# Designing a minibinder for a NUDIX domain-containing protein

The target is a NUDIX domain-containing protein from an Acidimicrobiia bacterium.

Target sequence: MTRPARPSAKAVVVEEDRVLLNHMHHERVGDFYEFPGGGIQTGETLQQAVRREVREETGYAVNVHELLWVRDYIAANHALAFLDPPGFHAVDLLFRCSLAGPAVAEAHESDNHQIGVEWIAAGRLRDIRLAPAALVPLLEAFLSDRTVVRPIYLGDVGPSA

Starting binder sequence: MTAKEEEIDVVLKIFLSYAKDLIKEIEEAKRNGASEEKIKELEASLAWAISAFSQWLSKKLRQ

Co-folded model of the target and the binder:
């Protein structure tokens, strides 16, 4: 059985020096943080998917701006592949976002290990476990002075450093 | 212990914990009369886990 690669639209929601991240807990790996977002639905643009996922997961409405980064996650190439579905391959497209207003509603509960949503300051990024960890230095540079580290395409990166 | 050995140790422990829980779940499903489809799904998850860990470990040891 062959699982198709999954386009996934992710949000880098920025306010000043802070980024909005989902707080996740997996019983076997512990706590970690991810960008809000997920797989696109047929008939949706990437921007529509970002807006939908952010609203569902965080309760915020966002404006979707430029594409910052693209990465593959080919599960079989990384350490904890056995925790993913067989053949899992995502292509994450990460868009810069800003809040479109105050929080609109409480986030709907996700059934995928999410336990909360947090604003994380640039100075705290190395104190948390961001998945993927490779984005920490890129995110630090962006939050500091809006520097977009190149190249945009990061290749296949795993959840940890 | 080297960084490589430490990484292997962490991943092995997570793998073993997951595999043991799957084995227990399969045995419980059989005892509780779960459908053949459910049991096959669990067994496939275990087989996948063994394959994925083995492939990763082999690659890691070649480095």
């Amino acid at each position: 059985m062959t699982r198709p690669a999954r386009p996934s639209a992710k949000a880098v929601v920025v306010e000043e020096d802070r980024v909005l991240l989902n707080h996740m807990h997996h019983e076997r790996v512990g706590d970690f943080y991810e960008f809000p977002g997920g797989g696109i639905q047929t008939g949706e643009t990437l921007q529509q998917a970002v807006r939908r996922e952010v609203r569902e997961e965080t309760g915020y409405a966002v404006n979707v701006h430029e594409l910052l980064w693209v990465r593959d996650y080919i599960a079989a190439n990384h350490a904890l592949a056995f925790l993913d579905p067989p053949g899992f391959h995502a292509v994450d497209l990460l868009f810069r976002c800003s809040l479109a207003g105050p929080a609109v509603a409480e986030a709907h509960e996700s059934d995928n290990h999410q336990i909360g949503v947090e604003w994380i300051a640039a100075g705290r990024l190395r104190d948390i476990r961001l998945a993927p960890a490779a984005l920490v230095p890129l995110l630090e540079a962006f939050l500091s002075d809006r520097t977009v580290v190149r190249p945009i395409y990061l290749g296949d990166v795993g959840p940890s450093a | 212990m080297t960084a490589k050995e430490e990484e292997i140790d962490v991943v092995l422990k997570i793998f073993l914990s997951y595999a043991k829980d799957l084995i227990k779940e399969i045995e419980e499903a059989k005892r509780n009369g779960a459908s053949e489809e459910k049991i096959k799904e669990l067994e496939a998850s275990l087989a996948w886990a063994i394959s994925a860990f083995s492939q990763w470990l082999s690659k890691k040891l070649r480095q």

All structures and binding outcomes here are predicted from computer models of the complex, not measured.

## Trial 1: E7V, F15Y and D21N

What do these mutations in the binder's first helix do to the starting sequence?

Prediction: The modelled interaction gets weaker. Binder D21 forms a salt bridge with target R28, whereas neutral N21 hydrogen-bonds to that arginine's backbone. Y15 still meets target F82, and V7 loses a marginal contact with target A79. Losing the charge pair may be costly, but no mutation is isolated. The starting design remains the parent sequence.

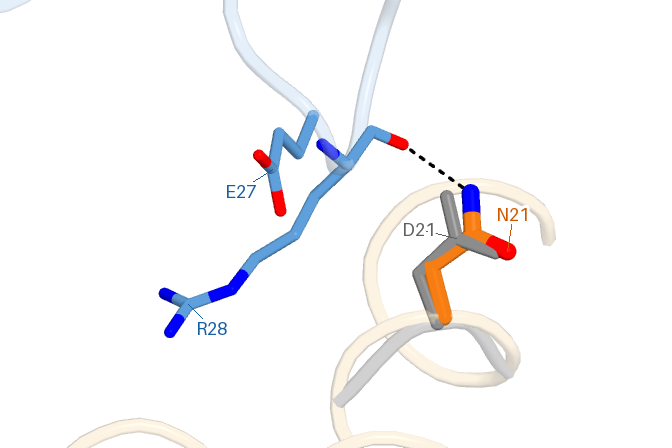
D21N near target E27 and R28, with the old binder laid onto the new pose (old side chain gray, new orange, target residues blue). Here and below, any dashes link polar atoms that lie close in one sampled model; only those that persist from model to model count as bonds in the text.

## Trial 2: Y18V and W56Y

How does the binder fare with a smaller side chain in each helix?

Prediction: It scores about level with the parent sequence, which stays. V18 keeps the tyrosine's contacts with target R28 and F82 but loses L83, which binder I14 now reaches. Y56 rests against target A79 as the tryptophan did. Neither original ring appears indispensable.

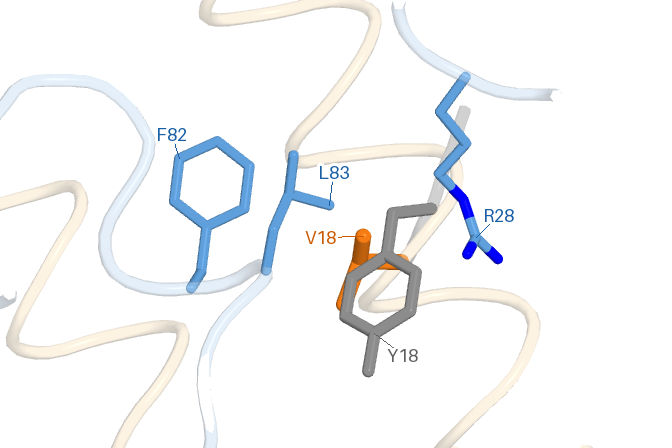
Y18V beside target R28, F82 and L83.

## Trial 3: F53L and W56V

What if two aromatic residues in the second helix become aliphatic?

Prediction: The variant underperforms badly in silico and is dropped. In the parent sequence, F53 lies against target F82 and W56 against target A79. The variant has no reliable docked arrangement, perhaps because the smaller side chains leave this hydrophobic patch poorly covered.

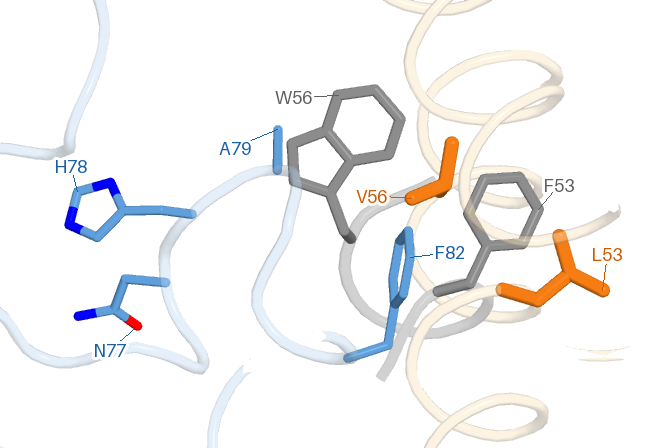
W56V and F53L laid onto the earlier pose, near target N77, H78, A79 and F82.

## Trial 4: E7P and S17M

What follows from putting proline and methionine in the first helix?

Prediction: The binder is predicted to bind more weakly, so neither mutation is kept. S17 hydrogen-bonds with target R28, while M17 only grazes it. P7 makes no lasting contact and may distort the helix, which could explain why binder V11 loses target L80.

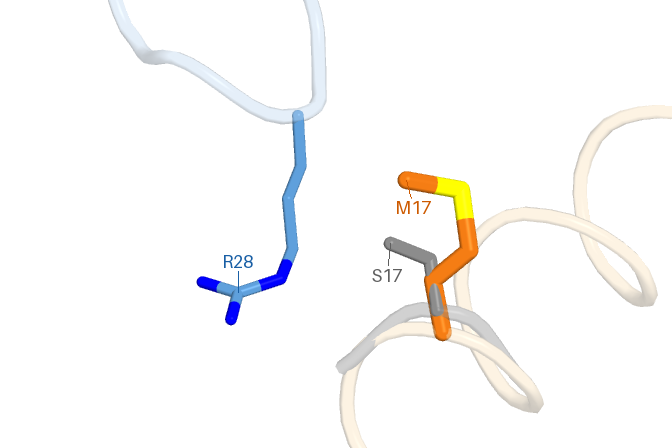
S17M beside target R28.

## Trial 5: S17D and A19V

How do aspartate and valine fare in the first helix?

Prediction: The modelled interaction gets stronger, and this becomes the parent sequence. D17 gives up the serine's hydrogen bonds and only brushes target R28, while position 19 stays off the interface. Binder D21 no longer sits close to the like-charged target E27. Extra negative charge near R28 may help, though the contacts offer no clear explanation.

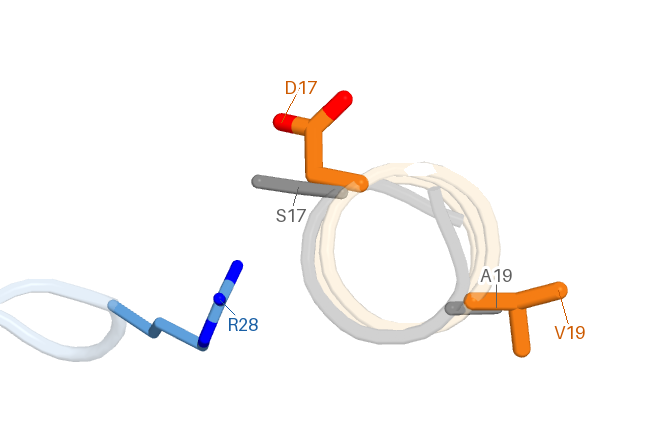
S17D and A19V, with target R28.

## Trial 6: A52V and Q63N

What comes of enlarging position 52 and shortening the last side chain?

Prediction: The modelled interaction is essentially unchanged, and the parent sequence stands. V52 adds target A76 to the alanine's contacts with A81 and F82. However, binder W48 and F53 lose touch with target F82, possibly cancelling the gain. Position 63 stays clear of the target.

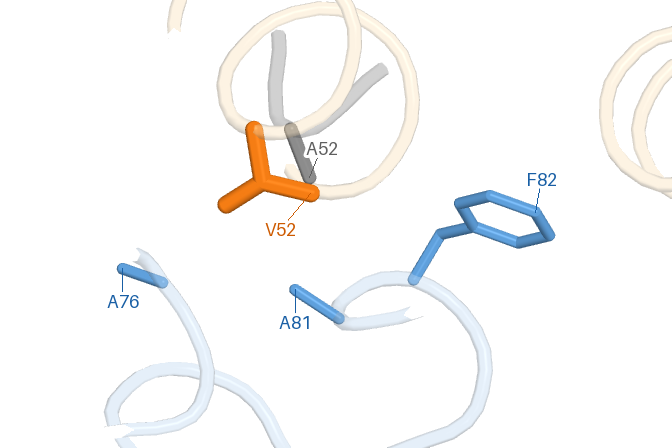
A52V among target A76, A81 and F82.

## Trial 7: F15I, A52K and F53R

What happens with isoleucine in the first helix and two basic residues in the second?

Prediction: The variant scores far below the parent sequence and is discarded. All three original residues touch target F82, and A52 also meets target A81. No dependable pose emerges, plausibly because long, charged side chains suit this nonpolar surface poorly.

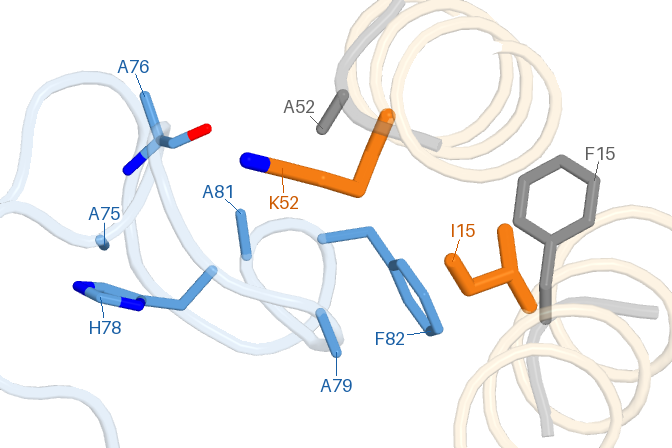
A52K and F15I laid onto the earlier pose, near target A75, A76, H78, A79, A81 and F82.

## Trial 8: E6R and Y18E

How does the binder respond to a charge reversal and a new glutamate?

Prediction: It is predicted to bind much more weakly, leaving the parent sequence in place. Y18 touches target R28, F82 and L83, whereas E6 has no stable contact. Losing the ring's hydrophobic surface could matter here, but without a trustworthy pose the cause is unresolved.

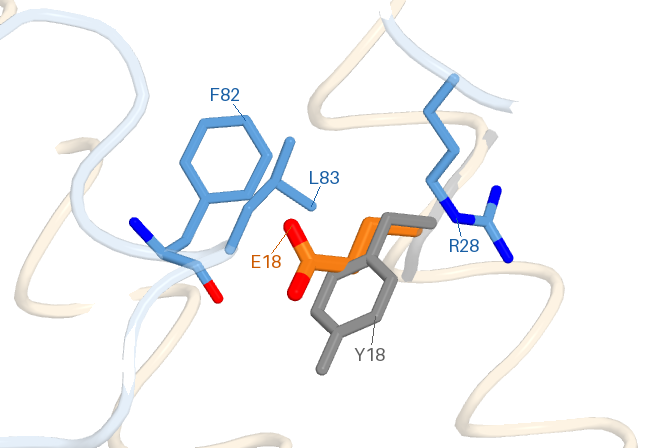
Y18E laid onto the earlier pose, beside target R28, F82 and L83.

## Trial 9: V19A, E41K and S54G

What does restoring A19 do alongside two mutations in the second helix?

Prediction: The variant performs much like the parent sequence in silico and is not adopted. None of these positions holds a contact with the target, before or after. The tolerated reversal hints that D17 mattered more than V19 in trial 5.

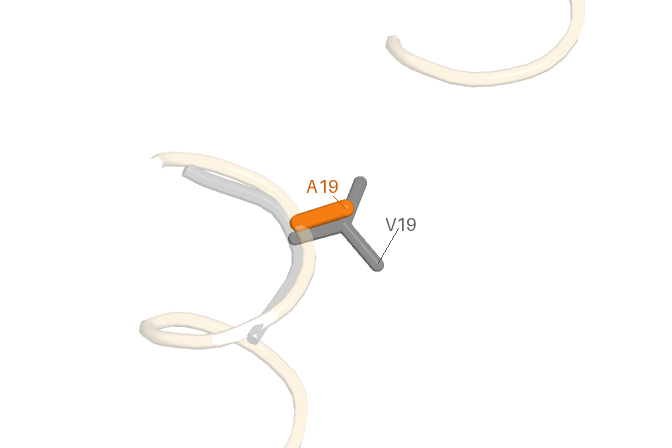
V19A, with no target residue close enough to be drawn.

## Trial 10: A3P and Y18H

What if the first helix takes a proline and a histidine?

Prediction: The modelled interaction gets far weaker, and both mutations are dropped. A3 lies off the interface, while Y18 bridges target R28, F82 and L83. The variant cannot be placed reliably. Histidine may fit that site poorly, or proline may disturb the start of the helix.

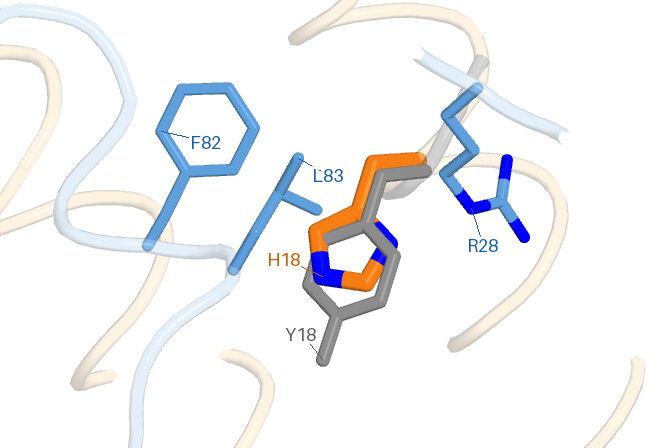
Y18H laid onto the earlier pose, beside target R28, F82 and L83.

## Trial 11: I39R, S45R and A52V

How does V52 fare alongside two arginines in the second helix?

Prediction: This variant outperforms the parent sequence in silico and replaces it. V52 again reaches target A76, and binder W48 trades target F82 for A76 and G87. Neither arginine makes a steady contact in this model. Since A52V brought no net gain in trial 6, the combination may be what counts.

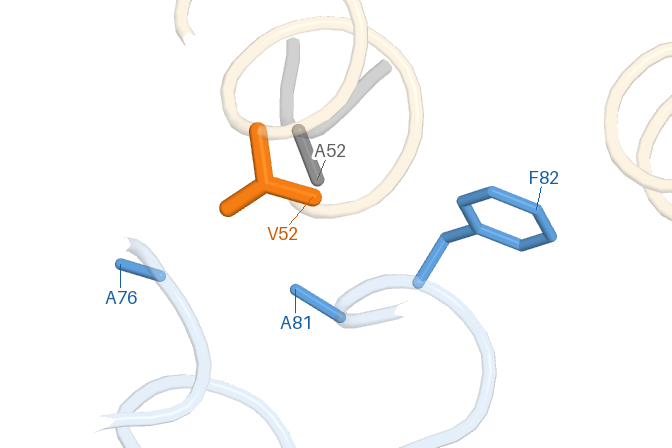
A52V among target A76, A81 and F82.

## Trial 12: F15I and W48N

What results from replacing one aromatic residue in each helix?

Prediction: The variant scores well below the parent sequence, which is retained. W48 nestles against target A76, P86 and G87 and hydrogen-bonds to the backbone of A81 and D84. N48 keeps none of this, and the binder shifts. I15 still meets target F82 and adds L80, so losing the large indole ring is the likelier cause.

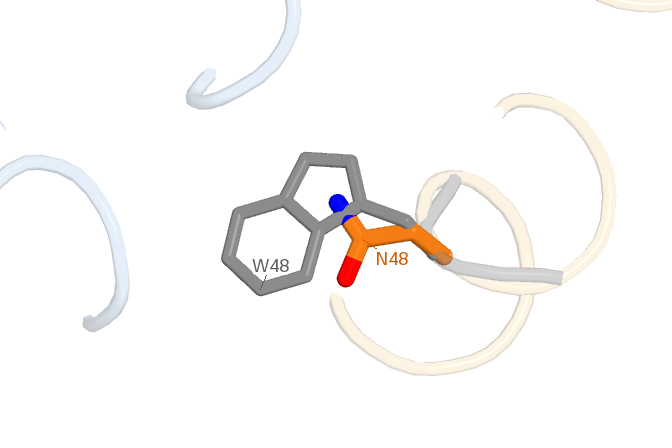
W48N, with the old binder laid onto the new pose and no target residue close enough to be drawn.

## Trial 13: Y18E and I50T

What does E18 do when paired with threonine in the second helix?

Prediction: The binder is predicted to bind more tightly and becomes the parent sequence. E18 preserves contact with target R28, F82 and L83 and adds a salt bridge to R28. Binder V11 gains target F82, and I14 gains R28 and L83, while T50 stays off the interface. The charge pair probably helps, but trial 8 suggests that any benefit depends on the surrounding sequence.

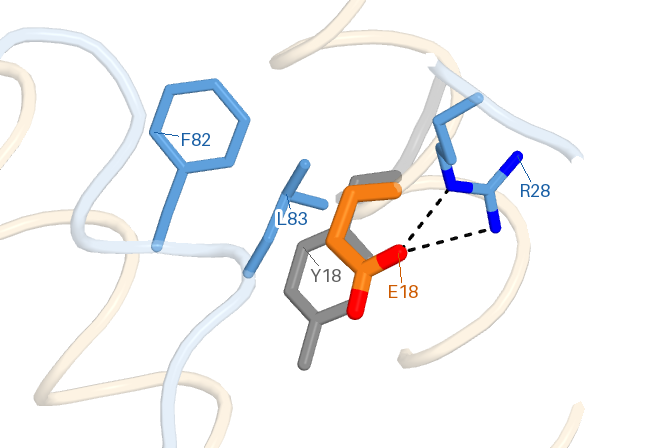
Y18E beside target R28, F82 and L83.

## Trial 14: F15K and E18N

What if the first helix gains a lysine and a neutral amide?

Prediction: The variant underperforms sharply in silico and is set aside, with no credible pose. K15 puts a charge where phenylalanine meets target F82, and N18 cannot form the salt bridge to target R28. Either could contribute.

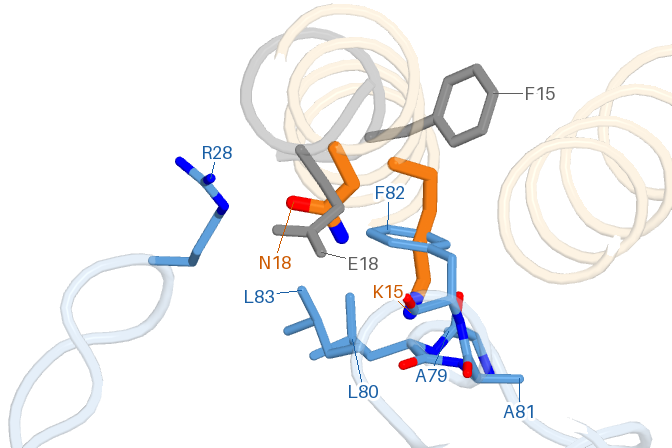
E18N and F15K laid onto the earlier pose, near target R28, A79, L80, A81, F82 and L83.

## Trial 15: D21Q and V52L

What is the effect of lengthening a side chain in each helix?

Prediction: The modelled interaction gets much weaker, so the parent sequence stays. Q21 escapes the like charge of target E27 and still touches R28, but the salt bridge is gone. L52 loses target F82, and binder W48 loses target A76 and its hydrogen bond to the A81 backbone. Leucine may be too bulky here, though the lost charge could also matter.

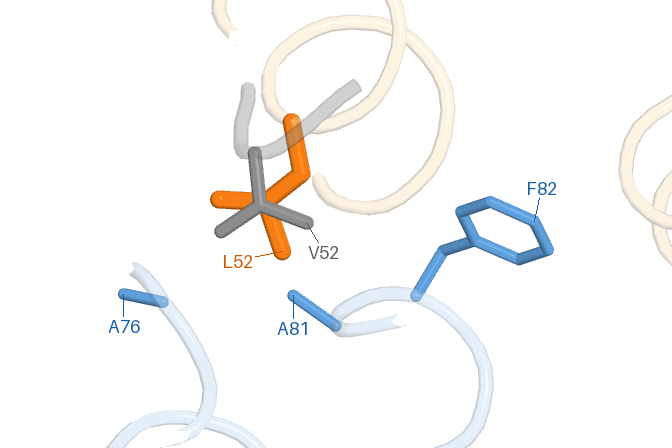
V52L near target A76, A81 and F82.

## Trial 16: E18A and K59H

How does the binder fare with two charged residues replaced?

Prediction: It scores below the parent sequence and is not kept. A18 still touches target R28 and F82 but loses L83 and the salt bridge, and binder D17 loses R28 too. H59 gives up only a glancing contact with target N77, making position 18 the likelier cause.

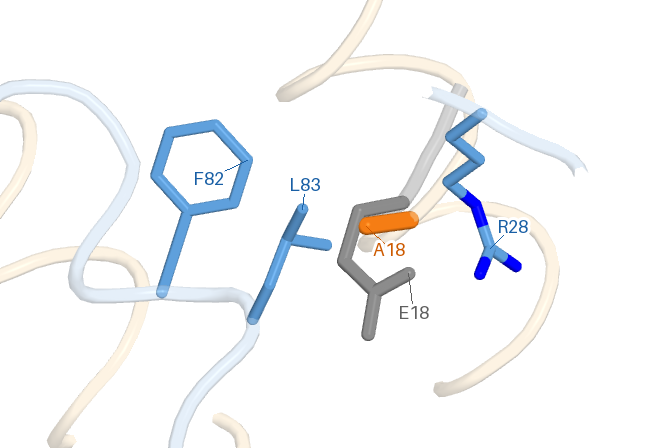
E18A beside target R28, F82 and L83.

## Trial 17: E18R and V52A

What follows from reversing the charge at position 18 and restoring A52?

Prediction: Much weaker binding is predicted, and the parent sequence is unchanged. R18 touches target F82 and L83 and hydrogen-bonds to the F82 backbone, but loses R28, plausibly through repulsion. A52 no longer reaches target A76. A new salt bridge from binder D17 to target R28 apparently cannot compensate.

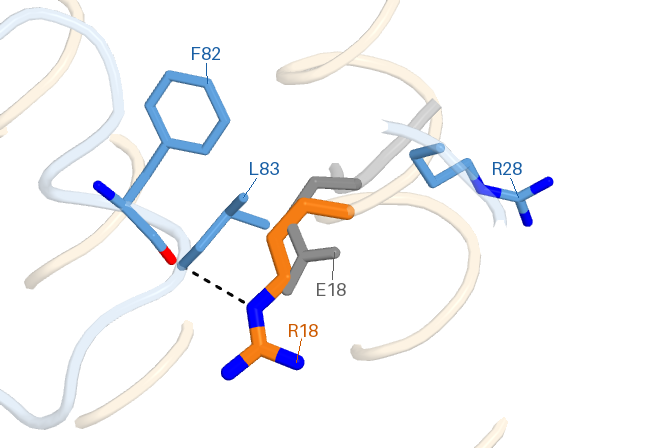
E18R near target R28, F82 and L83.

## The overall best design

The trial 13 design carries S17D, Y18E, A19V, I39R, S45R, I50T and A52V. It far outperforms the starting design in silico, with a confidently predicted interface.

Final binder sequence: MTAKEEEIDVVLKIFLDEVKDLIKEIEEAKRNGASEEKRKELEARLAWATSVFSQWLSKKLRQ

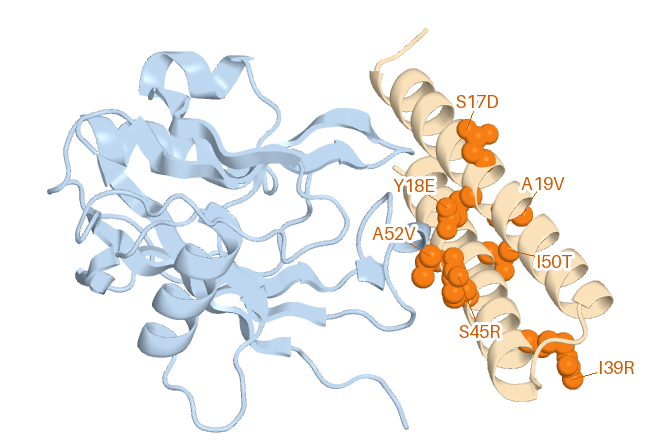
The whole final complex, with the target pale blue, the binder pale orange and side chains that differ from the start as orange spheres.

## What this target wants from a binder

The predictions favor nonpolar coverage of target A79 to L83. Binder V11, I14, F15, A49, V52 and F53 surround target F82, while an aromatic residue at 56 covers target A79. They also favor W48, which lies against target A76, A81 and P85 to G87 while hydrogen-bonding to the backbone. Position 52 appears to suit a compact hydrophobic residue such as valine.

Around target R28, the models favor acidic side chains: binder E18 and D21 form salt bridges, with D17 alongside. The value of E18 appears to depend on context.

The predictions argue against charges at binder positions 15, 52 and 53, arginine at 18, neutralizing 21, removing W48, shrinking 53 and 56 together, and prolines in the first helix. Because every trial combines mutations, these preferences remain inferences.